Client: The target is the head-tail adaptor protein from Pandoraea: MEAIVSPAQQRVIDASITGLRSPSDRAVARGWPRAKQVAEFICRQKALAAFDGKLKGVDRVFLGTDDPNSLSLIRSDKLVGTGQARYDGGWRTFSFECLMDPKTAKVTKFLIAMQAVPSV

The starting nanobody, numbered sequentially, is: QVQLVESGGGLVQAGGSLRLSCAASGRIFSNQLMGWFRQAPGKEREFVAVVSFFGDFIDYAHSVKGRFTISRDNAKNTVYLQMNSLKPEDTAVYYCAVLRFGRGGDPKYYWGQGTQVTVSS

A model of the two together, with the target as the first chain:
């Protein structure tokens, strides 16, 4: 069964897309799968704070990879996947769960798990 | 596959300006960073500037802050570097770069062939 965003989540996604200045950026974002729209417009906003006290110097977080299965939306209340954090000039891969309240579209919890120091 | 074509390099006198362009072909995801690196003769390639897909994250090397401006036009899959107040120290081959995350999340850089910028005194 295909995951369906809640009405509140759809409103946030639509508002976020409307706020993109370029018509071509709006078209790109409209074409994203639901999981990617949720990742970019709902979950990513809370991802940076999840690294407080866990990894020094994180200034950017990305959710998803080139793998189309790197993000999975489970009902309207959970997005799971893989992300990358930029820290002190390097990158750290992490897995995450983004828990949401479908009625408000708010992220209620953002959980991360980092692997041990990355092997090269 | 991503292919990158730089243009806009050349010879310019100190204090002058140049605008570099980099056209990218291939699939673009919002988790990609685009940017510029440079390499002077005998030196390692160094970071210059980077911009996120929607422009909500931009970063510059300290040596170019206030003089260089990066921007991005996603309709054309193109990134620009406006270089003002150029100094002889800015002489280098400038490489366009895309940072992608592979299936395991590993960062991978894809590079253009470079465009020469020469700043004479």
């Amino acid at each position: 069964m295909e995951a369906i965003v809640s009405p509140a989540q759809q409103r946030v996604i639509d508002a976020s897309i409307t706020g993109l200045r370029s018509p071509s950026d709006r078209a790109v974002a409209r074409g994203w799968p639901r999981a990617k729209q949720v990742a970019e417009f709902i979950c990513r906003q809370k991802a940076l704070a999840a690294f407080d006290g866990k990894l020094k110097g994180v200034d950017r977080v990305f959710l998803g990879t080139d793998d189309p299965n790197s993000l999975s939306l489970i009902r309207s209340d959970k997005l799971v996947g893989t992300g990358q954090a930029r820290y002190d000039g390097g990158w750290r891969t992490f897995s995450f769960e983004c828990l949401m309240d479908p009625k408000t579209a708010k992220v209620t919890k953002f959980l991360i798990a980092m692997q041990a120091v990355p092997s090269v | 596959q991503v292919q990158l074509v730089e243009s806009g390099g050349g010879l310019v006198q100190a204090g002058g300006s140049l605008r570099l362009s980099c056209a990218a072909s291939g699939r673009i995801f919002s988790n990609q960073l685009m940017g510029w690196f440079r390499q002077a003769p005998g030196k390692e390639r160094e970071f210059v500037a980077v911009v996120s897909f929607f422009g909500d994250f931009i970063d510059y090397a300290h040596s170019v802050k206030g003089r260089f401006t990066i921007s991005r036009d996603n309709a054309k899959n193109t990134v620009y570097l406006q270089m003002n107040s150029l100094k002889p120290e800015d002489t280098a081959v400038y490489y366009c770069a895309v940072l992608r995350f592979g299936r395991g999340g590993d960062p991978k850089y894809y590079w253009g062939q470079g465009t020469q910028v020469t700043v004479s005194s």

Consultant: All structures and binding effects here are computed, not measured.

Client: The first trial makes S30A, L33I and D56L in the binder. Ser30 touches target Trp32 and hydrogen-bonds to Lys36, Leu33 rests on target Phe62 and Trp91, and Asp56 forms salt bridges with target Arg44 and Arg60. What happens?

Consultant: Predicted binding is reduced, and the nanobody has no reliable placement. Losing the hydrogen bond and salt bridges may be responsible, as may isoleucine's different branching.

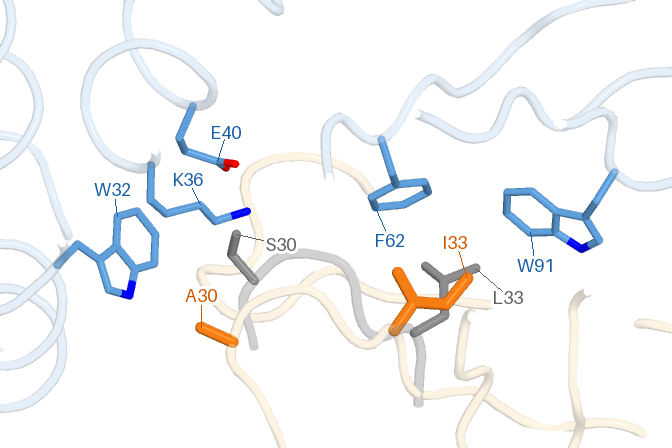
L33I and S30A near target Trp32, Lys36, Phe62 and Trp91, with old side chains gray, new ones orange and target residues blue. Here and below, any dashes link polar atoms that lie close in one sampled model; a bond that most other predictions lack is treated as absent in the text.

Client: What about F57I and P107R? Phe57 lies against target Arg60 and Arg86, and Pro107 against target Trp91.

Consultant: The pair is predicted to destabilize the complex, leaving its geometry uncertain. Isoleucine lacks a flat face for the arginines, and Arg107 brings charge to a nonpolar contact; either could matter.

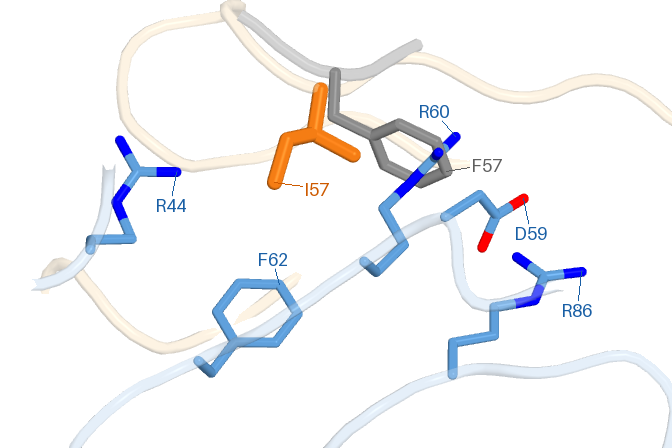
F57I beside target Arg60, Phe62 and Arg86.

Client: And G102T with R103S? Gly102 grazes target Thr65 and Asp66, while Arg103 forms a salt bridge with target Asp67.

Consultant: Predicted binding is improved, so this becomes the baseline. Both new residues only brush the target and the salt bridge disappears, though binder Phe29 now meets target Asp66. The contacts don't clearly explain the gain.

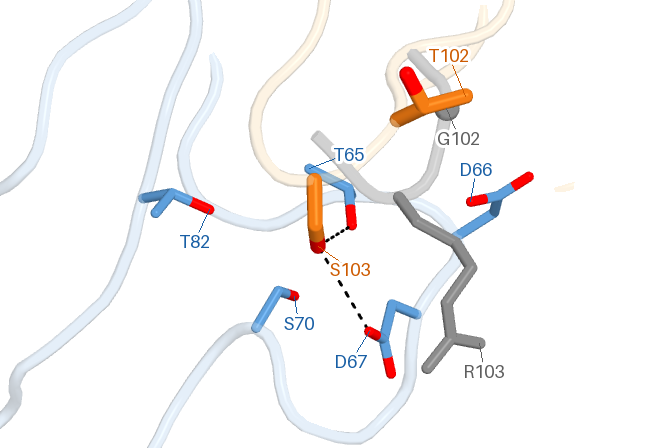
R103S and G102T near target Thr65, Asp66 and Asp67.

Client: Next come L33K and G104D. Leu33 sits on target Phe62 and Trp91; Gly104 has no lasting contact.

Consultant: By the model, this variant is far less likely to bind, and no clear arrangement emerges. Burying lysine's charge against two aromatic rings is probably costly, and the loop may also need glycine's flexibility.

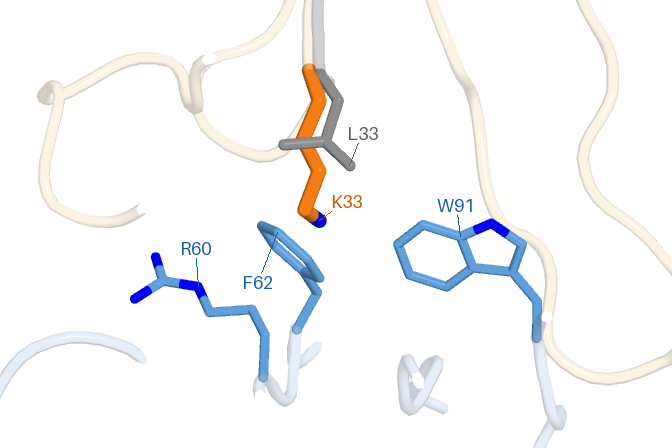
L33K, overlaid on the earlier design's pose, near target Phe62 and Trp91.

Client: How do L99M and F101Y fare? Leu99 touches target Trp91. Phe101 nestles among target Phe62, Thr65, Gln84 and Trp91, with a backbone hydrogen bond to Asp66.

Consultant: They are predicted to destabilize the complex greatly, and the new contacts are unresolved. Tyrosine's hydroxyl may not fit that largely aromatic pocket, though the more flexible methionine could contribute.

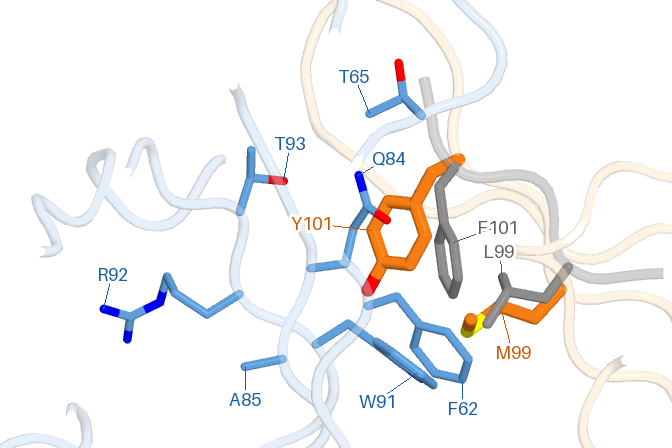
F101Y and L99M with target Phe62, Thr65, Gln84 and Trp91.

Client: What of F57L and S103V? Phe57 covers target Asp59, Arg60 and Arg86, while Ser103 skims target Thr65 and Asp67.

Consultant: Predicted binding is reduced, without a dependable structure. A second aliphatic replacement for Phe57 suggests its ring matters, but neither comes alone.

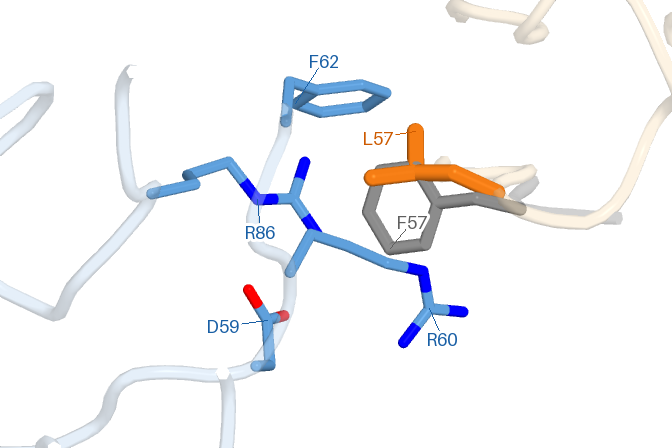
F57L near target Asp59, Arg60 and Arg86.

Client: Then S52G, F53P and G104S? Ser52 lightly touches target Arg60, Phe53 leans on target Val28, and Gly104 has no regular partner.

Consultant: Binding is much less likely by the model, which cannot place the nanobody with confidence. Proline removes an aromatic contact and restricts the backbone, while glycine loosens it, so CDR2 may lose its shape.

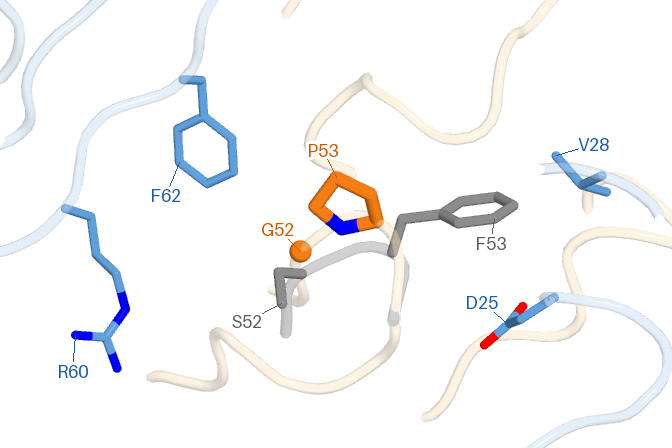
F53P and S52G near target Val28 and Arg60.

Client: Another trial pairs D56Y with L99M. Asp56 bridges target Arg44 and Arg60 but sits near the like-charged Glu40. Leu99 contacts target Trp91.

Consultant: Predicted binding is sharply reduced, with no settled pose. The two salt bridges plausibly outweigh any repulsion from target Glu40, although L99M clouds that reading.

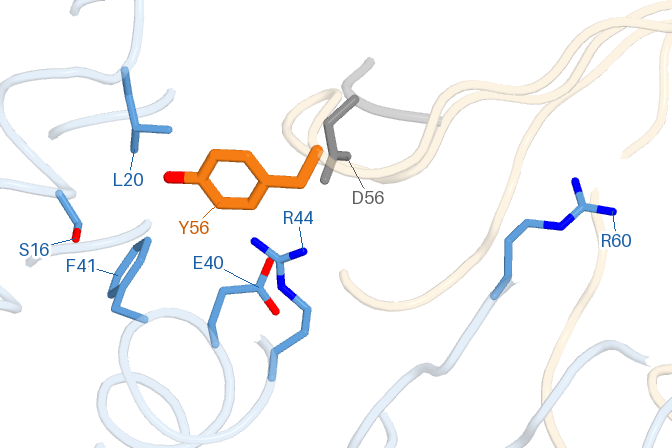
D56Y among target Glu40, Arg44 and Arg60.

Client: And F29Y, F54I and F101Y? Phe29 meets target Asp66, Phe54 fits against target Leu20, Asp25 and Trp32, and Phe101 occupies the pocket at target Phe62 and Trp91.

Consultant: Together they are predicted to destabilize the complex severely, and the interface is undefined. The added hydroxyl at 101 is again a suspect, as is the loss of ring surface at 54.

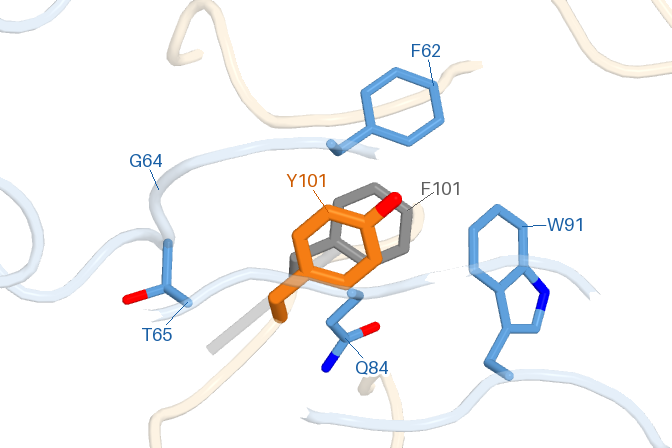
F101Y surrounded by target Phe62, Thr65, Gln84 and Trp91.

Client: What do Q32D and P107I do? Gln32 has no persistent contact, and Pro107 rests on target Trp91.

Consultant: Predicted binding is greatly improved, and both join the baseline. Ile107 keeps the contact with target Trp91, while Asp32 has no steady partner. Binder Ser52 and Phe57 now reach target Phe62, and binder Ser30 hydrogen-bonds to target Trp32. Binder Leu99 loses its packing, and Arg100 its salt bridge to target Asp66. Isoleucine may free the backbone while staying nonpolar, letting the interface resettle, but Asp32 could also act indirectly.

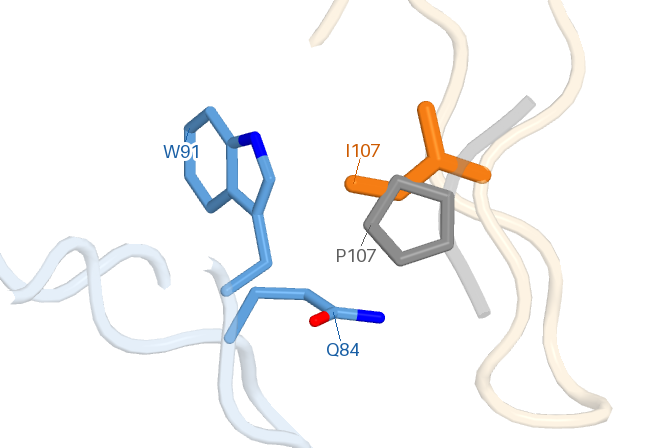
P107I beside target Gln84 and Trp91.

Client: Now take N31T, S103L and D106E. Asn31 hydrogen-bonds to target Lys36 and the Gly64 backbone, and touches Thr65. Ser103 grazes target Thr65 and Asp67, and Asp106 grazes target Gln84.

Consultant: These mutations are predicted to stabilize the complex, giving a new baseline. Thr31 keeps only the contact with target Thr65, Glu106 stays peripheral, and Leu103 spreads across target Asp67, Asn69 and Ser70. That added packing may more than repay the lost hydrogen bonds.

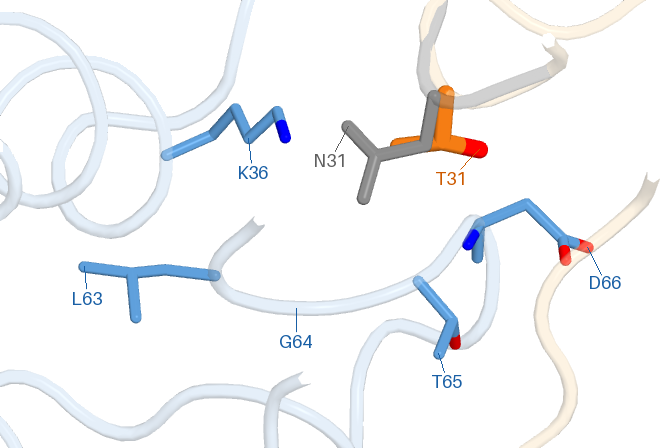
N31T near target Lys36, Gly64 and Thr65.

Client: How about F54W and I107F? Phe54 adjoins target Leu20, Asp25 and Trp32; Ile107 lies on target Trp91.

Consultant: The model makes binding far less likely and offers no trustworthy pose. Both replacements are bulkier, so either may overcrowd its site.

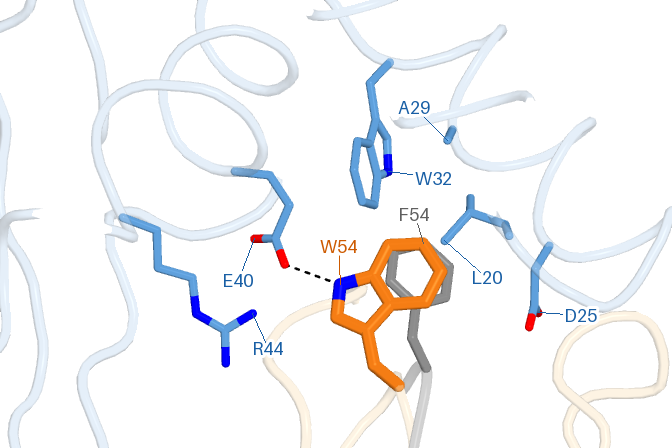
F54W against target Leu20, Asp25 and Trp32.

Client: What follows from F29S, T31N and L103R? Phe29 touches target Asp66, Thr31 touches target Thr65, and Leu103 spans target Asp67, Asn69 and Ser70.

Consultant: Predicted binding is reduced. Asn31 hydrogen-bonds to target Lys36 and the Thr65 backbone, Arg103 regains its salt bridge to target Asp67, and binder Arg100 meets target Asp66. But Ser29 loses contact, and position 103 covers less surface. The added polar bonds apparently don't make up for the lost packing.

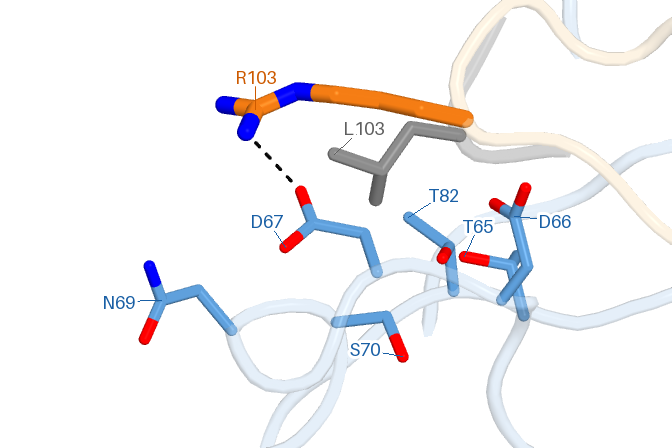
L103R near target Asp67, Asn69 and Ser70.

Client: And F57L, D59Q and Y109D? Phe57 contacts target Asp59, Arg60, Phe62 and Arg86. Binder Asp59 pairs with target Arg86, close to the target's own Asp59. Tyr109 brushes target Trp91.

Consultant: This set is predicted to destabilize the complex strongly, leaving no reliable contacts to inspect. Losing a ring and a salt bridge probably costs more than easing the repulsion gains, and Asp109 may be unwelcome near tryptophan.

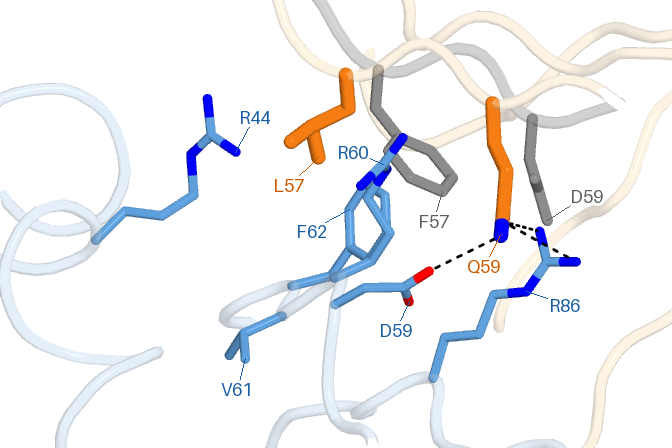
F57L and D59Q by target Asp59, Arg60, Phe62 and Arg86.

Client: Suppose D59Q comes with F54Y instead? Binder Asp59 has that bridge to target Arg86, and Phe54 sits against target Leu20, Asp25 and Trp32.

Consultant: Predicted binding is greatly reduced, and the placement is uncertain. Neutral glutamine cannot keep the salt bridge, and a hydroxyl may crowd position 54; their effects can't be separated.

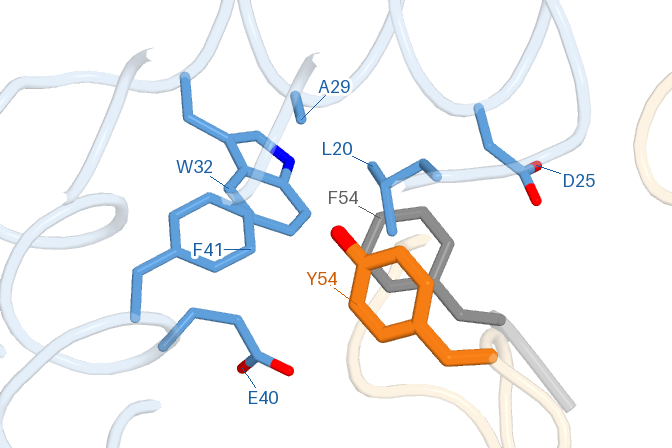
F54Y beside target Leu20, Asp25 and Trp32.

Client: What about D56L, F57N and E106Y? Asp56 pairs with target Arg44 and Arg60, Phe57 lies across target Asp59, Arg60, Phe62 and Arg86, and Glu106 just reaches target Gln84.

Consultant: The variant is much less likely to bind, by the model, with no convincing docked structure. It removes both a negative charge and an aromatic face from the target's arginine cluster, a plausible cause.

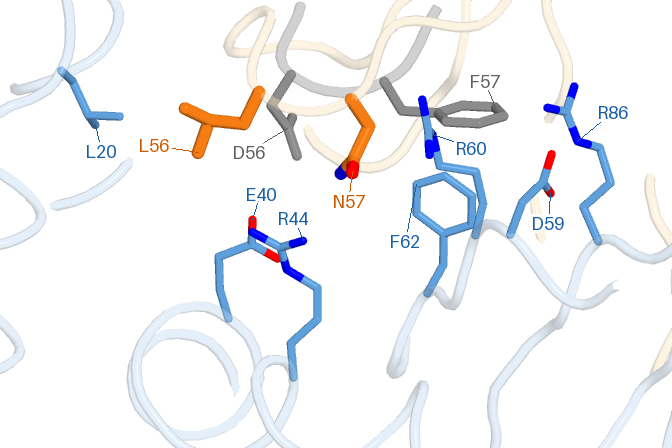
F57N and D56L near target Arg44, Arg60, Phe62 and Arg86.

Client: Which design comes out best?

Consultant: The one carrying N31T, Q32D, G102T, R103L, D106E and P107I, whose predicted binding is greatly improved over the start, with a confidently modelled interface: QVQLVESGGGLVQAGGSLRLSCAASGRIFSTDLMGWFRQAPGKEREFVAVVSFFGDFIDYAHSVKGRFTISRDNAKNTVYLQMNSLKPEDTAVYYCAVLRFTLGGEIKYYWGQGTQVTVSS

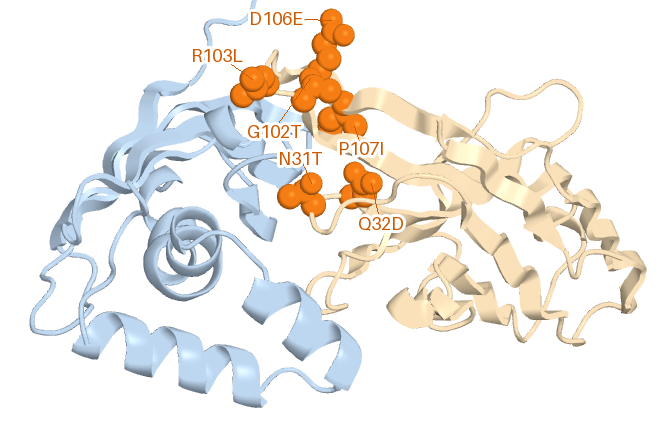
The final complex, with the target pale blue, the binder pale orange and side chains that differ from the start as orange spheres.

Client: So what does this target want from a binder?

Consultant: Mutations always come in groups here, so individual preferences are inferences. The predictions favor nonpolar side chains around target Phe62 and Trp91, supplied by binder Leu33, Leu99, Phe101 and Ile107. They favor binder Phe53 and Phe54 against the target's Leu20, Val28 and Trp32 patch, and binder Asp56, Phe57 and Asp59 to give the target's arginines negative charges and a flat ring. Beside target Asp66 and Asp67, packing by binder Phe29 and Leu103 seems preferable to an extra salt bridge.

They argue against charge at binder position 33, proline at 53, removing the acids at 56 and 59, and replacing the phenylalanines at 54, 57 and 101. At 54 and 101, even tyrosine appears only in variants with much weaker predicted binding.